# Mutating a nanobody against a Paraburkholderia DUF2591 protein

The target is a DUF2591 domain-containing protein from Paraburkholderia.

Target sequence: MNVVELTGADLDYWVARAEGYDAEVIAMHGWRYCRIDVPYHGYQVYEPTQNEMLAARIMQKHFYTVGPAPLEDQNEHGGALRVWMAEAQMNPGFHGLCKADSPWVAICRLRVAEAFWGR

Starting nanobody, numbered sequentially along the chain: QVQLVESGGGLVQPGGSLRLSCAASGFTFSKYAMNWYRQVPGQGLEWVTSIFSEDLLLYADSVKGRFTVSRDNPKSTVSLQMNSLKPEDTGVYYCMAINFDNPDDYHWGQGTQVTVSS

The predicted pose of the binder on its target:
Amino acid sequence: MNVVELTGADLDYWVARAEGYDAEVIAMHGWRYCRIDVPYHGYQVYEPTQNEMLAARIMQKHFYTVGPAPLEDQNEHGGALRVWMAEAQMNPGFHGLCKADSPWVAICRLRVAEAFWGR
Amino acid sequence: QVQLVESGGGLVQPGGSLRLSCAASGFTFSKYAMNWYRQVPGQGLEWVTSIFSEDLLLYADSVKGRFTVSRDNPKSTVSLQMNSLKPEDTGVYYCMAINFDNPDDYHWGQGTQVTVSS
């Protein structure tokens, strides 16, 4: 799994796995989405990369901070003017930092890296 | 063949700065997470920082705010800017590359010595 290239349903899937959900990617008619199997509630669409409520829940549960990247980092992304940065102090005592063009993607990639790093 | 060659180590006073560099060859650099480890005298190997891309970075608590890792994929290099150096930062610093898709595919450099002393 190459976390830096994950987007869309594939990133949603790995976030779901990081959060301990039973997840799968469904493909139909060129459309791909992630769903989770929730006990007593059945399958539900799981898209934290596009759903701010799901992304915010991840941020709050894992104590991430999220905001605009510093101005110098805005220029380093090929002139993109809206770069976001997610950060966390993580147990057992390391720091993670992820920048992306979306705050939800930054949160999600940071979460996947935190859960599966080093192993 | 595969090579990782560290450079930039040396002797520096406490509070000083050094910039380490690691030049990679023999593999597709952009497919690898790049790492810095250090061997502190009398202790085991200690992870320092990892860089997955210029946008995804991890730091040990002991170096966060003092060290900055960066990578240049076109040049196949990873760098470590070390500021506010302390005697406990003394050690041999190793560059390590690990394939994103195959964690058994990894490579170590030979190391560069950093000494922080009055």

Every structure here is predicted, and every binding outcome is inferred from those structures rather than measured.

1. Q: Does predicted binding drop in the Asp55Asn, Tyr59Phe variant? A: No, it holds steady. Both CDR2 positions keep their backbone hydrogen bonds, 55 to target Lys99 and 59 to target His95, which suggests why these conservative mutations are tolerated. Phe59 adds packing on target Leu97, while binder Lys64 loses a salt bridge to target Glu87. The starting design remains the template.

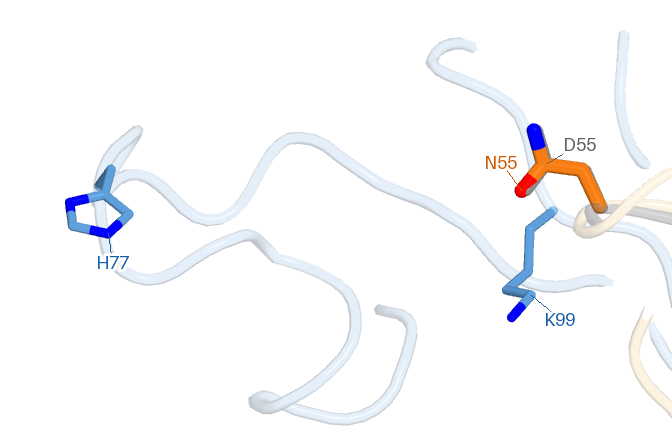
Asp55Asn near target His77 and Lys99, with the old side chain gray, the new one orange and target residues blue. Throughout, dashed lines are the polar contacts of just the one model drawn; only those that persist from model to model count as bonds in the text.

2. Q: What impact does Leu58Phe have on predicted binding strength? A: It increases. In CDR2, Leu58 rests against target Phe94 and Trp117. The larger ring gives up Trp117 but keeps Phe94 and reaches Gly96, Leu110, Ala113 and Glu114. Binder Leu56 also gains target Arg109 and Leu110. Fuller packing between the target's strand and helix seems to outweigh two polar contacts lost elsewhere. This design becomes the template.

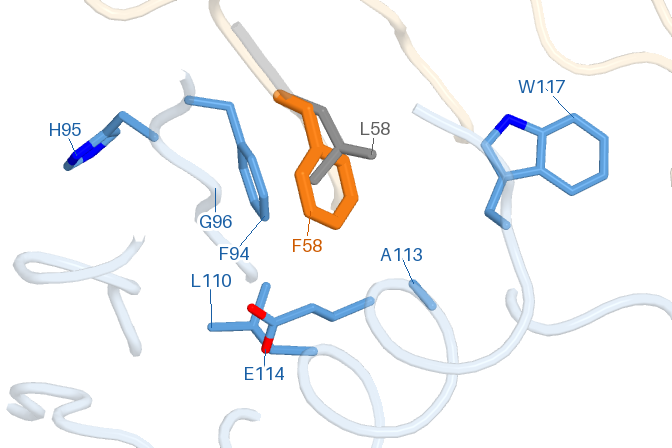
Leu58Phe among target Phe94, Gly96, Leu110, Ala113, Glu114 and Trp117.

3. Q: Is predicted binding preserved with Ile98Trp and Phe100His in CDR3? A: No, it's reduced. Trp98 keeps isoleucine's contact with target Trp117 and adds Gly118. But where Phe100 lies against target Asn2 and Val4, the more polar histidine only grazes the first three target residues. Losing the hydrophobic Val4 contact is a plausible cost, though either mutation could be responsible.

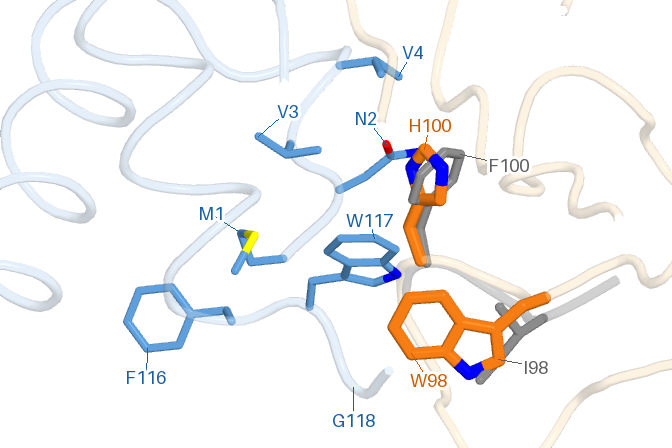
Ile98Trp and Phe100His beside target Met1 to Val4 and Phe116 to Gly118.

4. Q: With Ser53Arg and Ile98Val, would you expect a stronger or weaker binder? A: Much weaker, and the model cannot place it reliably. In the template, CDR2's small Ser53 sits against target Val4, and Ile98 against target Trp117. A long, charged arginine beside a valine looks more disruptive than trimming one carbon from isoleucine, but this design cannot separate the two.

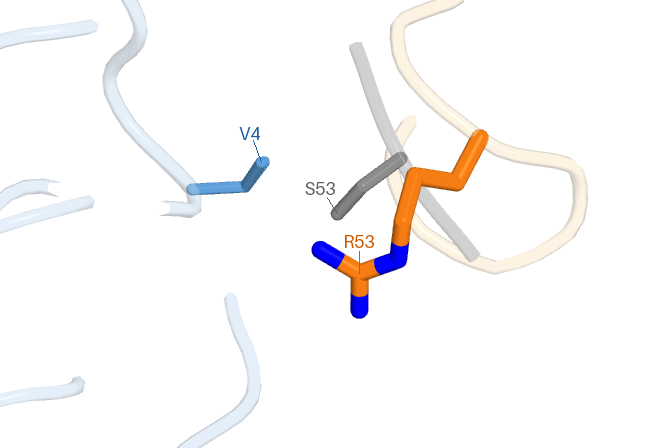
Ser53Arg next to target Val4.

5. Q: If we make Asp101Ser, do we lose predicted affinity? A: Yes, it falls sharply. Asp101 in CDR3 hydrogen-bonds to the backbone of target Met1 and Asn2 and packs against Met1. Serine keeps only the bond to Met1, and binder Leu56 loses target Arg109. The longer, negatively charged aspartate appears better suited to holding the target's N-terminus.

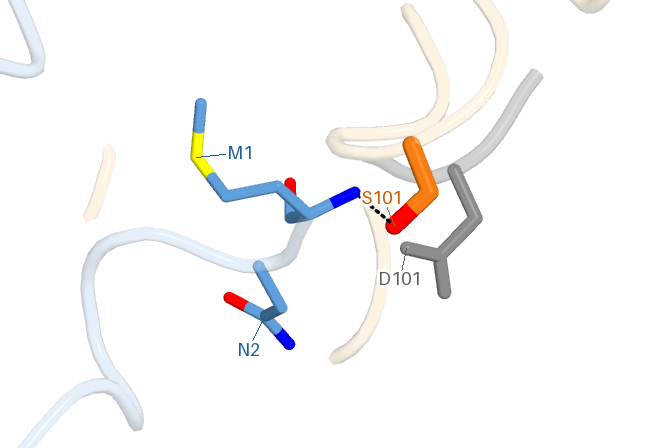
Asp101Ser beside target Met1 and Asn2.

6. Q: Does predicted binding drop in the Asp55Tyr, Tyr59Phe variant? A: Yes, steeply. The backbone bonds to target Lys99 and His95 survive, and the only loss is binder Leu56's contact with target Arg109, so the contacts hardly explain a fall this large. Phe59 is tolerated alongside Asn55 in design 1, which casts suspicion on the bulky Tyr55, although the template has changed since then.

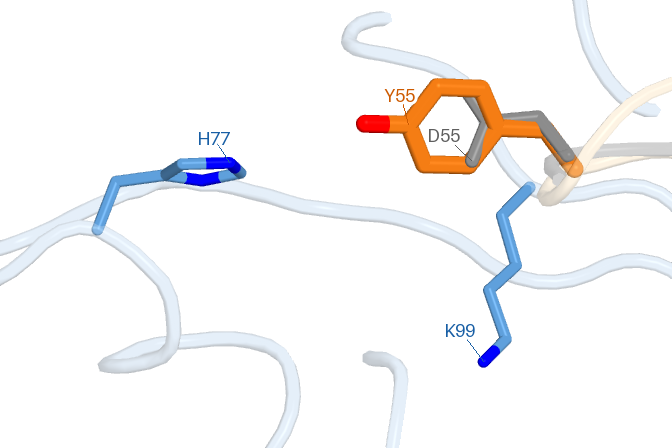
Asp55Tyr near target His77 and Lys99.

7. Q: What impact do Ala33Ser and Leu56Glu have on predicted binding strength? A: It decreases greatly, leaving no dependable model of the complex. The template's Leu56 nestles among target Val3, Cys98, Arg109, Leu110 and Ala113, and burying a carboxylate in these mostly nonpolar surroundings is probably costly, even with an arginine nearby. Ser33 may contribute too, by adding a hydroxyl where CDR1 meets target Trp117.

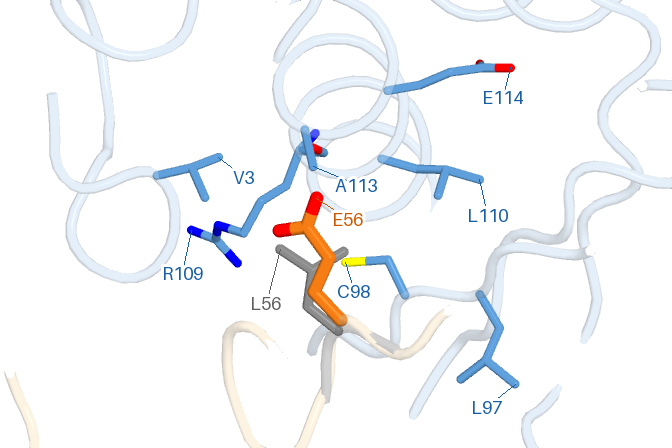
Leu56Glu laid onto the template's pose, with target Val3, Cys98, Arg109, Leu110 and Ala113 around it.

8. Q: Is predicted binding preserved with Glu54Lys and Ile98Ala? A: Yes, essentially preserved. Glu54 in CDR2 only brushes target Lys99, whereas lysine bonds to that residue through the backbone and forms a salt bridge with target Glu76. Ala98 still reaches target Trp117. Both mutations may be neutral, or the new bridge may offset the smaller side chain at 98. The template is unchanged.

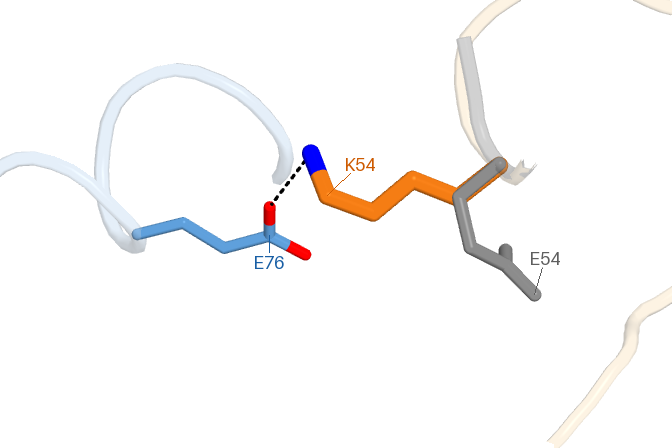
Glu54Lys with target Glu76.

9. Q: With Leu57Arg, would you expect a stronger or weaker binder? A: Far weaker, with no trustworthy placement on the target. Leu57 pairs its backbone with target Leu97 and lays its side chain on the same residue, in the middle of CDR2's run along a target strand. Arginine probably spoils that hydrophobic match, and it would bring a positive charge near target Lys99.

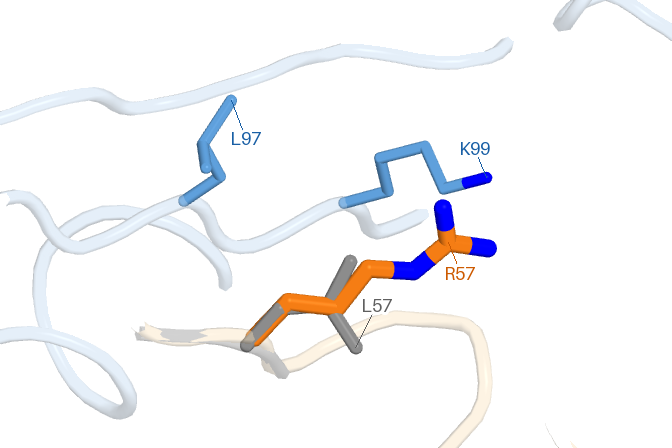
Leu57Arg near target Leu97 and Lys99.

10. Q: If we make Asn35Thr and Leu57Ile, do we lose predicted affinity? A: Yes, it falls. Ile57 keeps both the backbone bond and the packing with target Leu97. In CDR1, Thr35 loses asparagine's faint touch on target Trp117, and binder Leu56 slips off target Arg109. Two newly beta-branched side chains might shift the fit, but these small contact changes give no firm explanation.

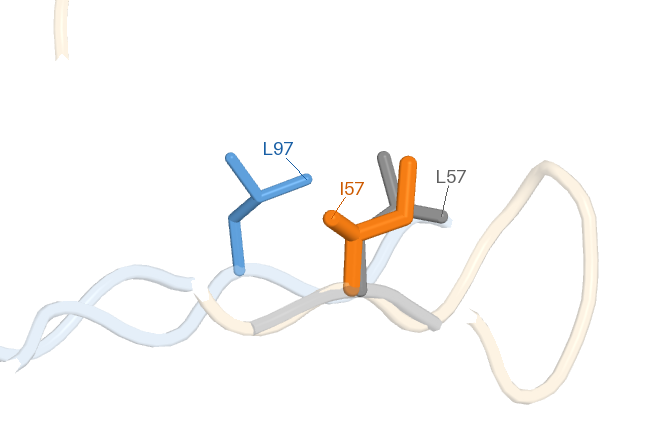
Leu57Ile against target Leu97.

11. Q: Does predicted binding drop in the Tyr59Ser, Phe100Asp variant? A: Yes, it drops. Ser59 retains the backbone bond to target His95, but Asp100 leaves target Val4 and merely skims Met1 and Asn2. As in design 3, a polar residue at 100 accompanies weaker predicted binding, though losing the ring at 59 could matter as well.

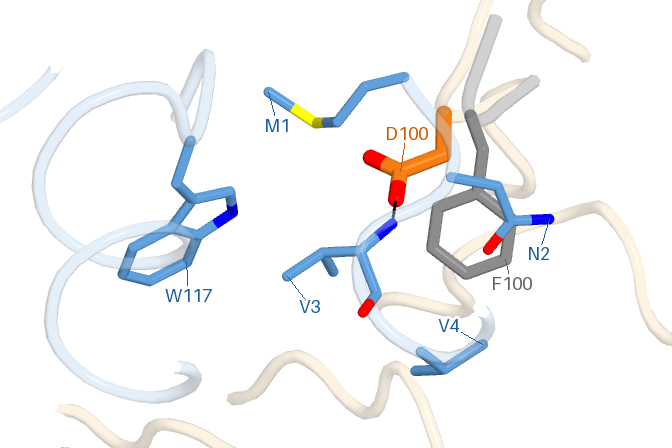
Phe100Asp near target Met1 to Val4 and Trp117.

12. Q: What impact do Ser53Tyr and Asp55Gln have on predicted binding strength? A: It decreases drastically, and the binder's position becomes uncertain. Both mutations enlarge residues at the CDR2 tip, where the template meets target Val4 and Lys99. Together with design 4, this suggests little spare room at 53, although Gln55 may share the blame.

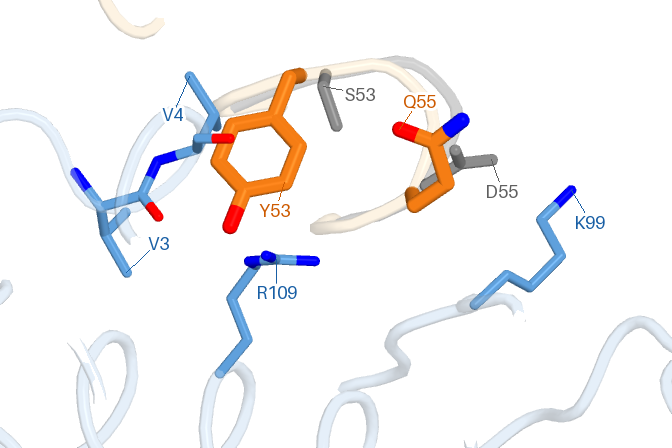
Ser53Tyr and Asp55Gln laid onto the template's pose, near target Val3, Val4, Lys99 and Arg109.

13. Q: Is predicted binding preserved with Leu56Tyr and Leu57Phe? A: No, it's greatly reduced, and no convincing complex emerges. Leu56 normally tucks between target Cys98 and the helix carrying Arg109 and Ala113, while Leu57 covers target Leu97. Two aromatic rings may be too bulky for CDR2 to lie along the strand, with the more enclosed position 56 the likelier problem.

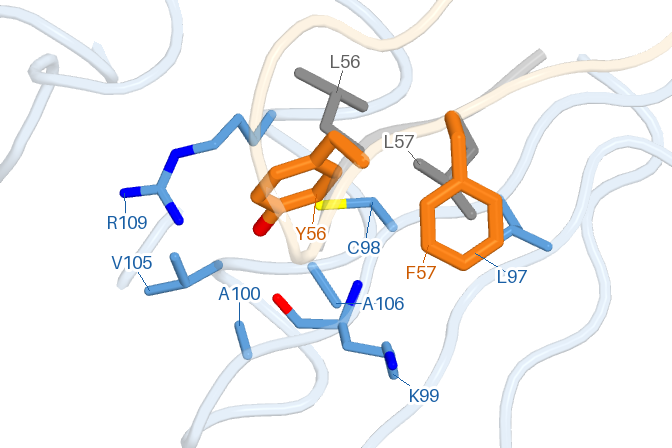
Leu56Tyr and Leu57Phe laid onto the template's pose, beside target Leu97 to Ala100, Val105, Ala106 and Arg109.

14. Q: With Ser53Arg and Phe100Leu, would you expect a stronger or weaker binder? A: Much weaker, again without a reliable placement. Both original residues contact target Val4. Leucine keeps position 100 hydrophobic, whereas arginine adds bulk and charge at 53. This is the third design to enlarge Ser53 and lose its predicted fit, making that position the common suspect.

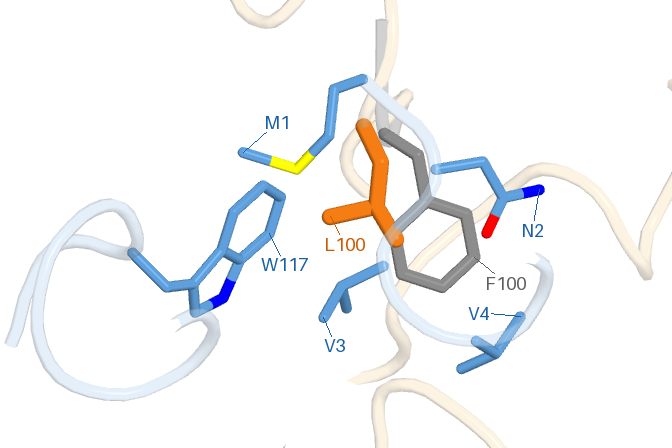
Phe100Leu laid onto the template's pose, near target Met1 to Val4 and Trp117.

15. Q: If we make Phe52Leu and Tyr59Trp in CDR2, do we lose predicted affinity? A: No, we gain it. Leu52 keeps target Trp117 but gives up Val3 and Ala113. Trp59 retains the backbone bond to target His95 and adds packing on His95 and Leu97, while framework Asp61 gains a hydrogen bond to that histidine. The broad indole plausibly covers the strand better, though neither mutation is tested alone. Both enter the template.

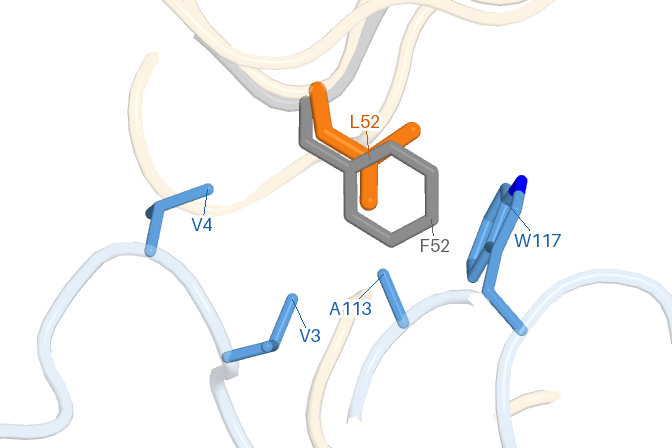
Phe52Leu near target Val3, Val4, Ala113 and Trp117.

16. Q: Does predicted binding drop in the Ser50Thr, Glu54Arg variant? A: Yes, it drops. Arg54 goes well beyond glutamate's light touch on target Lys99, bonding to it through the backbone and engaging target Glu76 and His77. In CDR2, Thr50 loses serine's marginal contact with target Trp117. The contacts don't account for the decline, and extra polar bonds at the rim evidently guarantee no predicted gain.

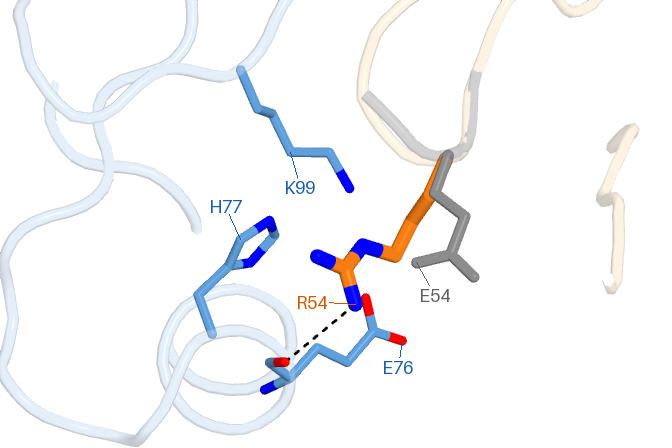
Glu54Arg with target Glu76, His77 and Lys99.

17. Q: What impact do Phe100Leu and Pro103Glu in CDR3 have on predicted binding strength? A: It increases. Leu100 releases target Asn2 but stays on Val4, which binder Leu52 now reaches too. Binder Glu54 and Asp61 gain hydrogen bonds, while Trp47 and Phe58 shed some packing. Neither residue at 103 makes lasting target contact, so any effect there is probably indirect, and the credit cannot be divided. The template takes both mutations, and Leu100's presence here further implicates Arg53 in design 14.

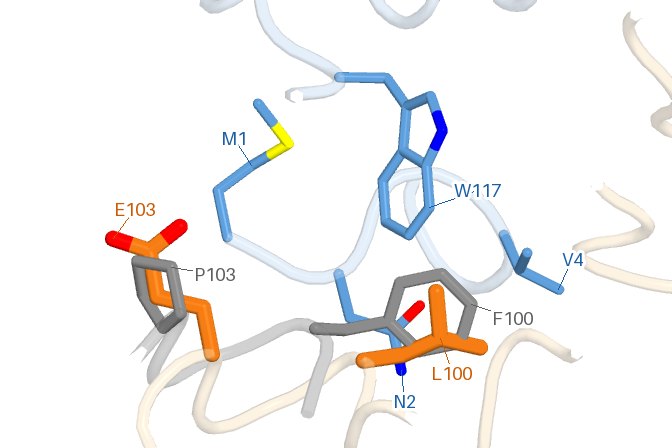
Phe100Leu and Pro103Glu, with target Met1, Asn2, Val4 and Trp117.

18. Q: Is predicted binding preserved with Leu100Pro? A: No, it's reduced. Proline contacts target Asn2 in place of Val4. Next door, binder Asp101 trades its packing and side-chain bond with Asn2 for a bond to that residue's backbone. This lone mutation supports a need to reach Val4, though proline's rigid ring may also reshape CDR3.

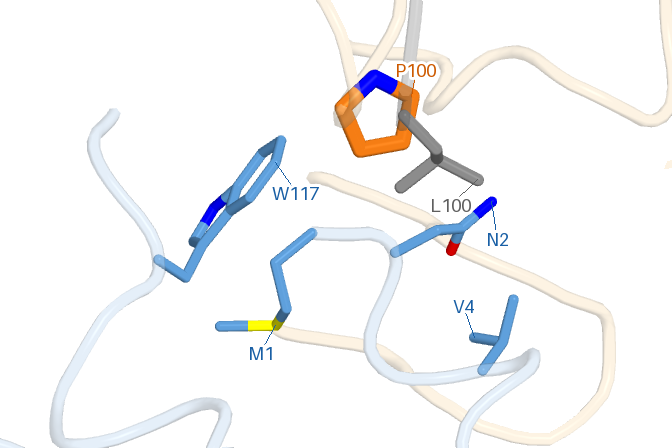
Leu100Pro near target Met1, Asn2, Val4 and Trp117.

19. Q: With Leu57Phe and Leu100Ser, would you expect a stronger or weaker binder? A: Weaker. Phe57 keeps leucine's bond and packing with target Leu97, so a ring can fit here. Ser100, however, touches target Asn2 instead of Val4, and binder Leu52 loses Val4 too. Uncovering that valine is a likely cost, although Phe57 is not cleared.

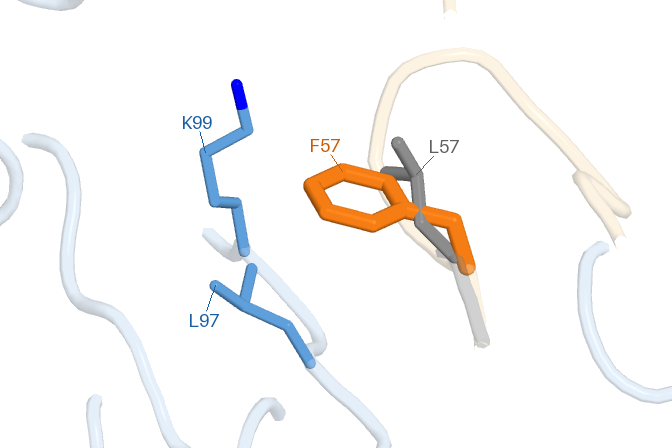
Leu57Phe beside target Leu97 and Lys99.

The best overall is design 17, which carries Phe52Leu, Leu58Phe, Tyr59Trp, Phe100Leu and Pro103Glu. It is predicted to bind far better than the starting nanobody, with a confidently modelled interface.

Final sequence: QVQLVESGGGLVQPGGSLRLSCAASGFTFSKYAMNWYRQVPGQGLEWVTSILSEDLLFWADSVKGRFTVSRDNPKSTVSLQMNSLKPEDTGVYYCMAINLDNEDDYHWGQGTQVTVSS

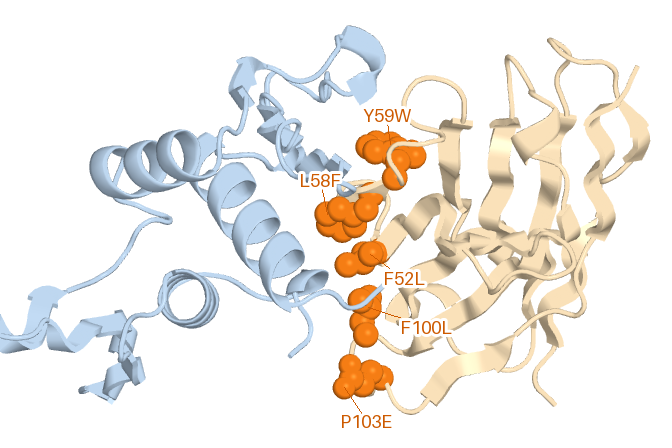
The final complex, with the target pale blue, the binder pale orange and side chains that differ from the start as orange spheres.

So what does this target want? The predictions favor a CDR2 that pairs with its strand, through backbone bonds from binder 55, 57 and 59 to target Lys99, Leu97 and His95. The side chains along that stretch matter as well. The preferred set is aspartate or asparagine at 55, leucine at 56 against the target helix, leucine at 57 over target Leu97, and phenylalanine at 58 between strand and helix. Tryptophan at 59 is favored in combination with leucine at 52.

Near the target's N-terminus, the predictions favor a small residue at binder 53, a hydrophobic one at 100 that reaches target Val4, and aspartate at 101 to hold target Asn2. Binder 33, 50, 52, 58 and 98 pack around target Trp117, with some apparent latitude in size at 98.

The clearest mutations to avoid, each predicted to weaken binding alone, are arginine at 57, proline at 100 and serine at 101. Paired mutations also argue against bulk at 53, tyrosine at 55, charge or an aromatic ring at 56, and polar residues at 100. Designs that add polar contacts from position 54 show no predicted gain, so the models favor close hydrophobic packing around an intact strand pairing.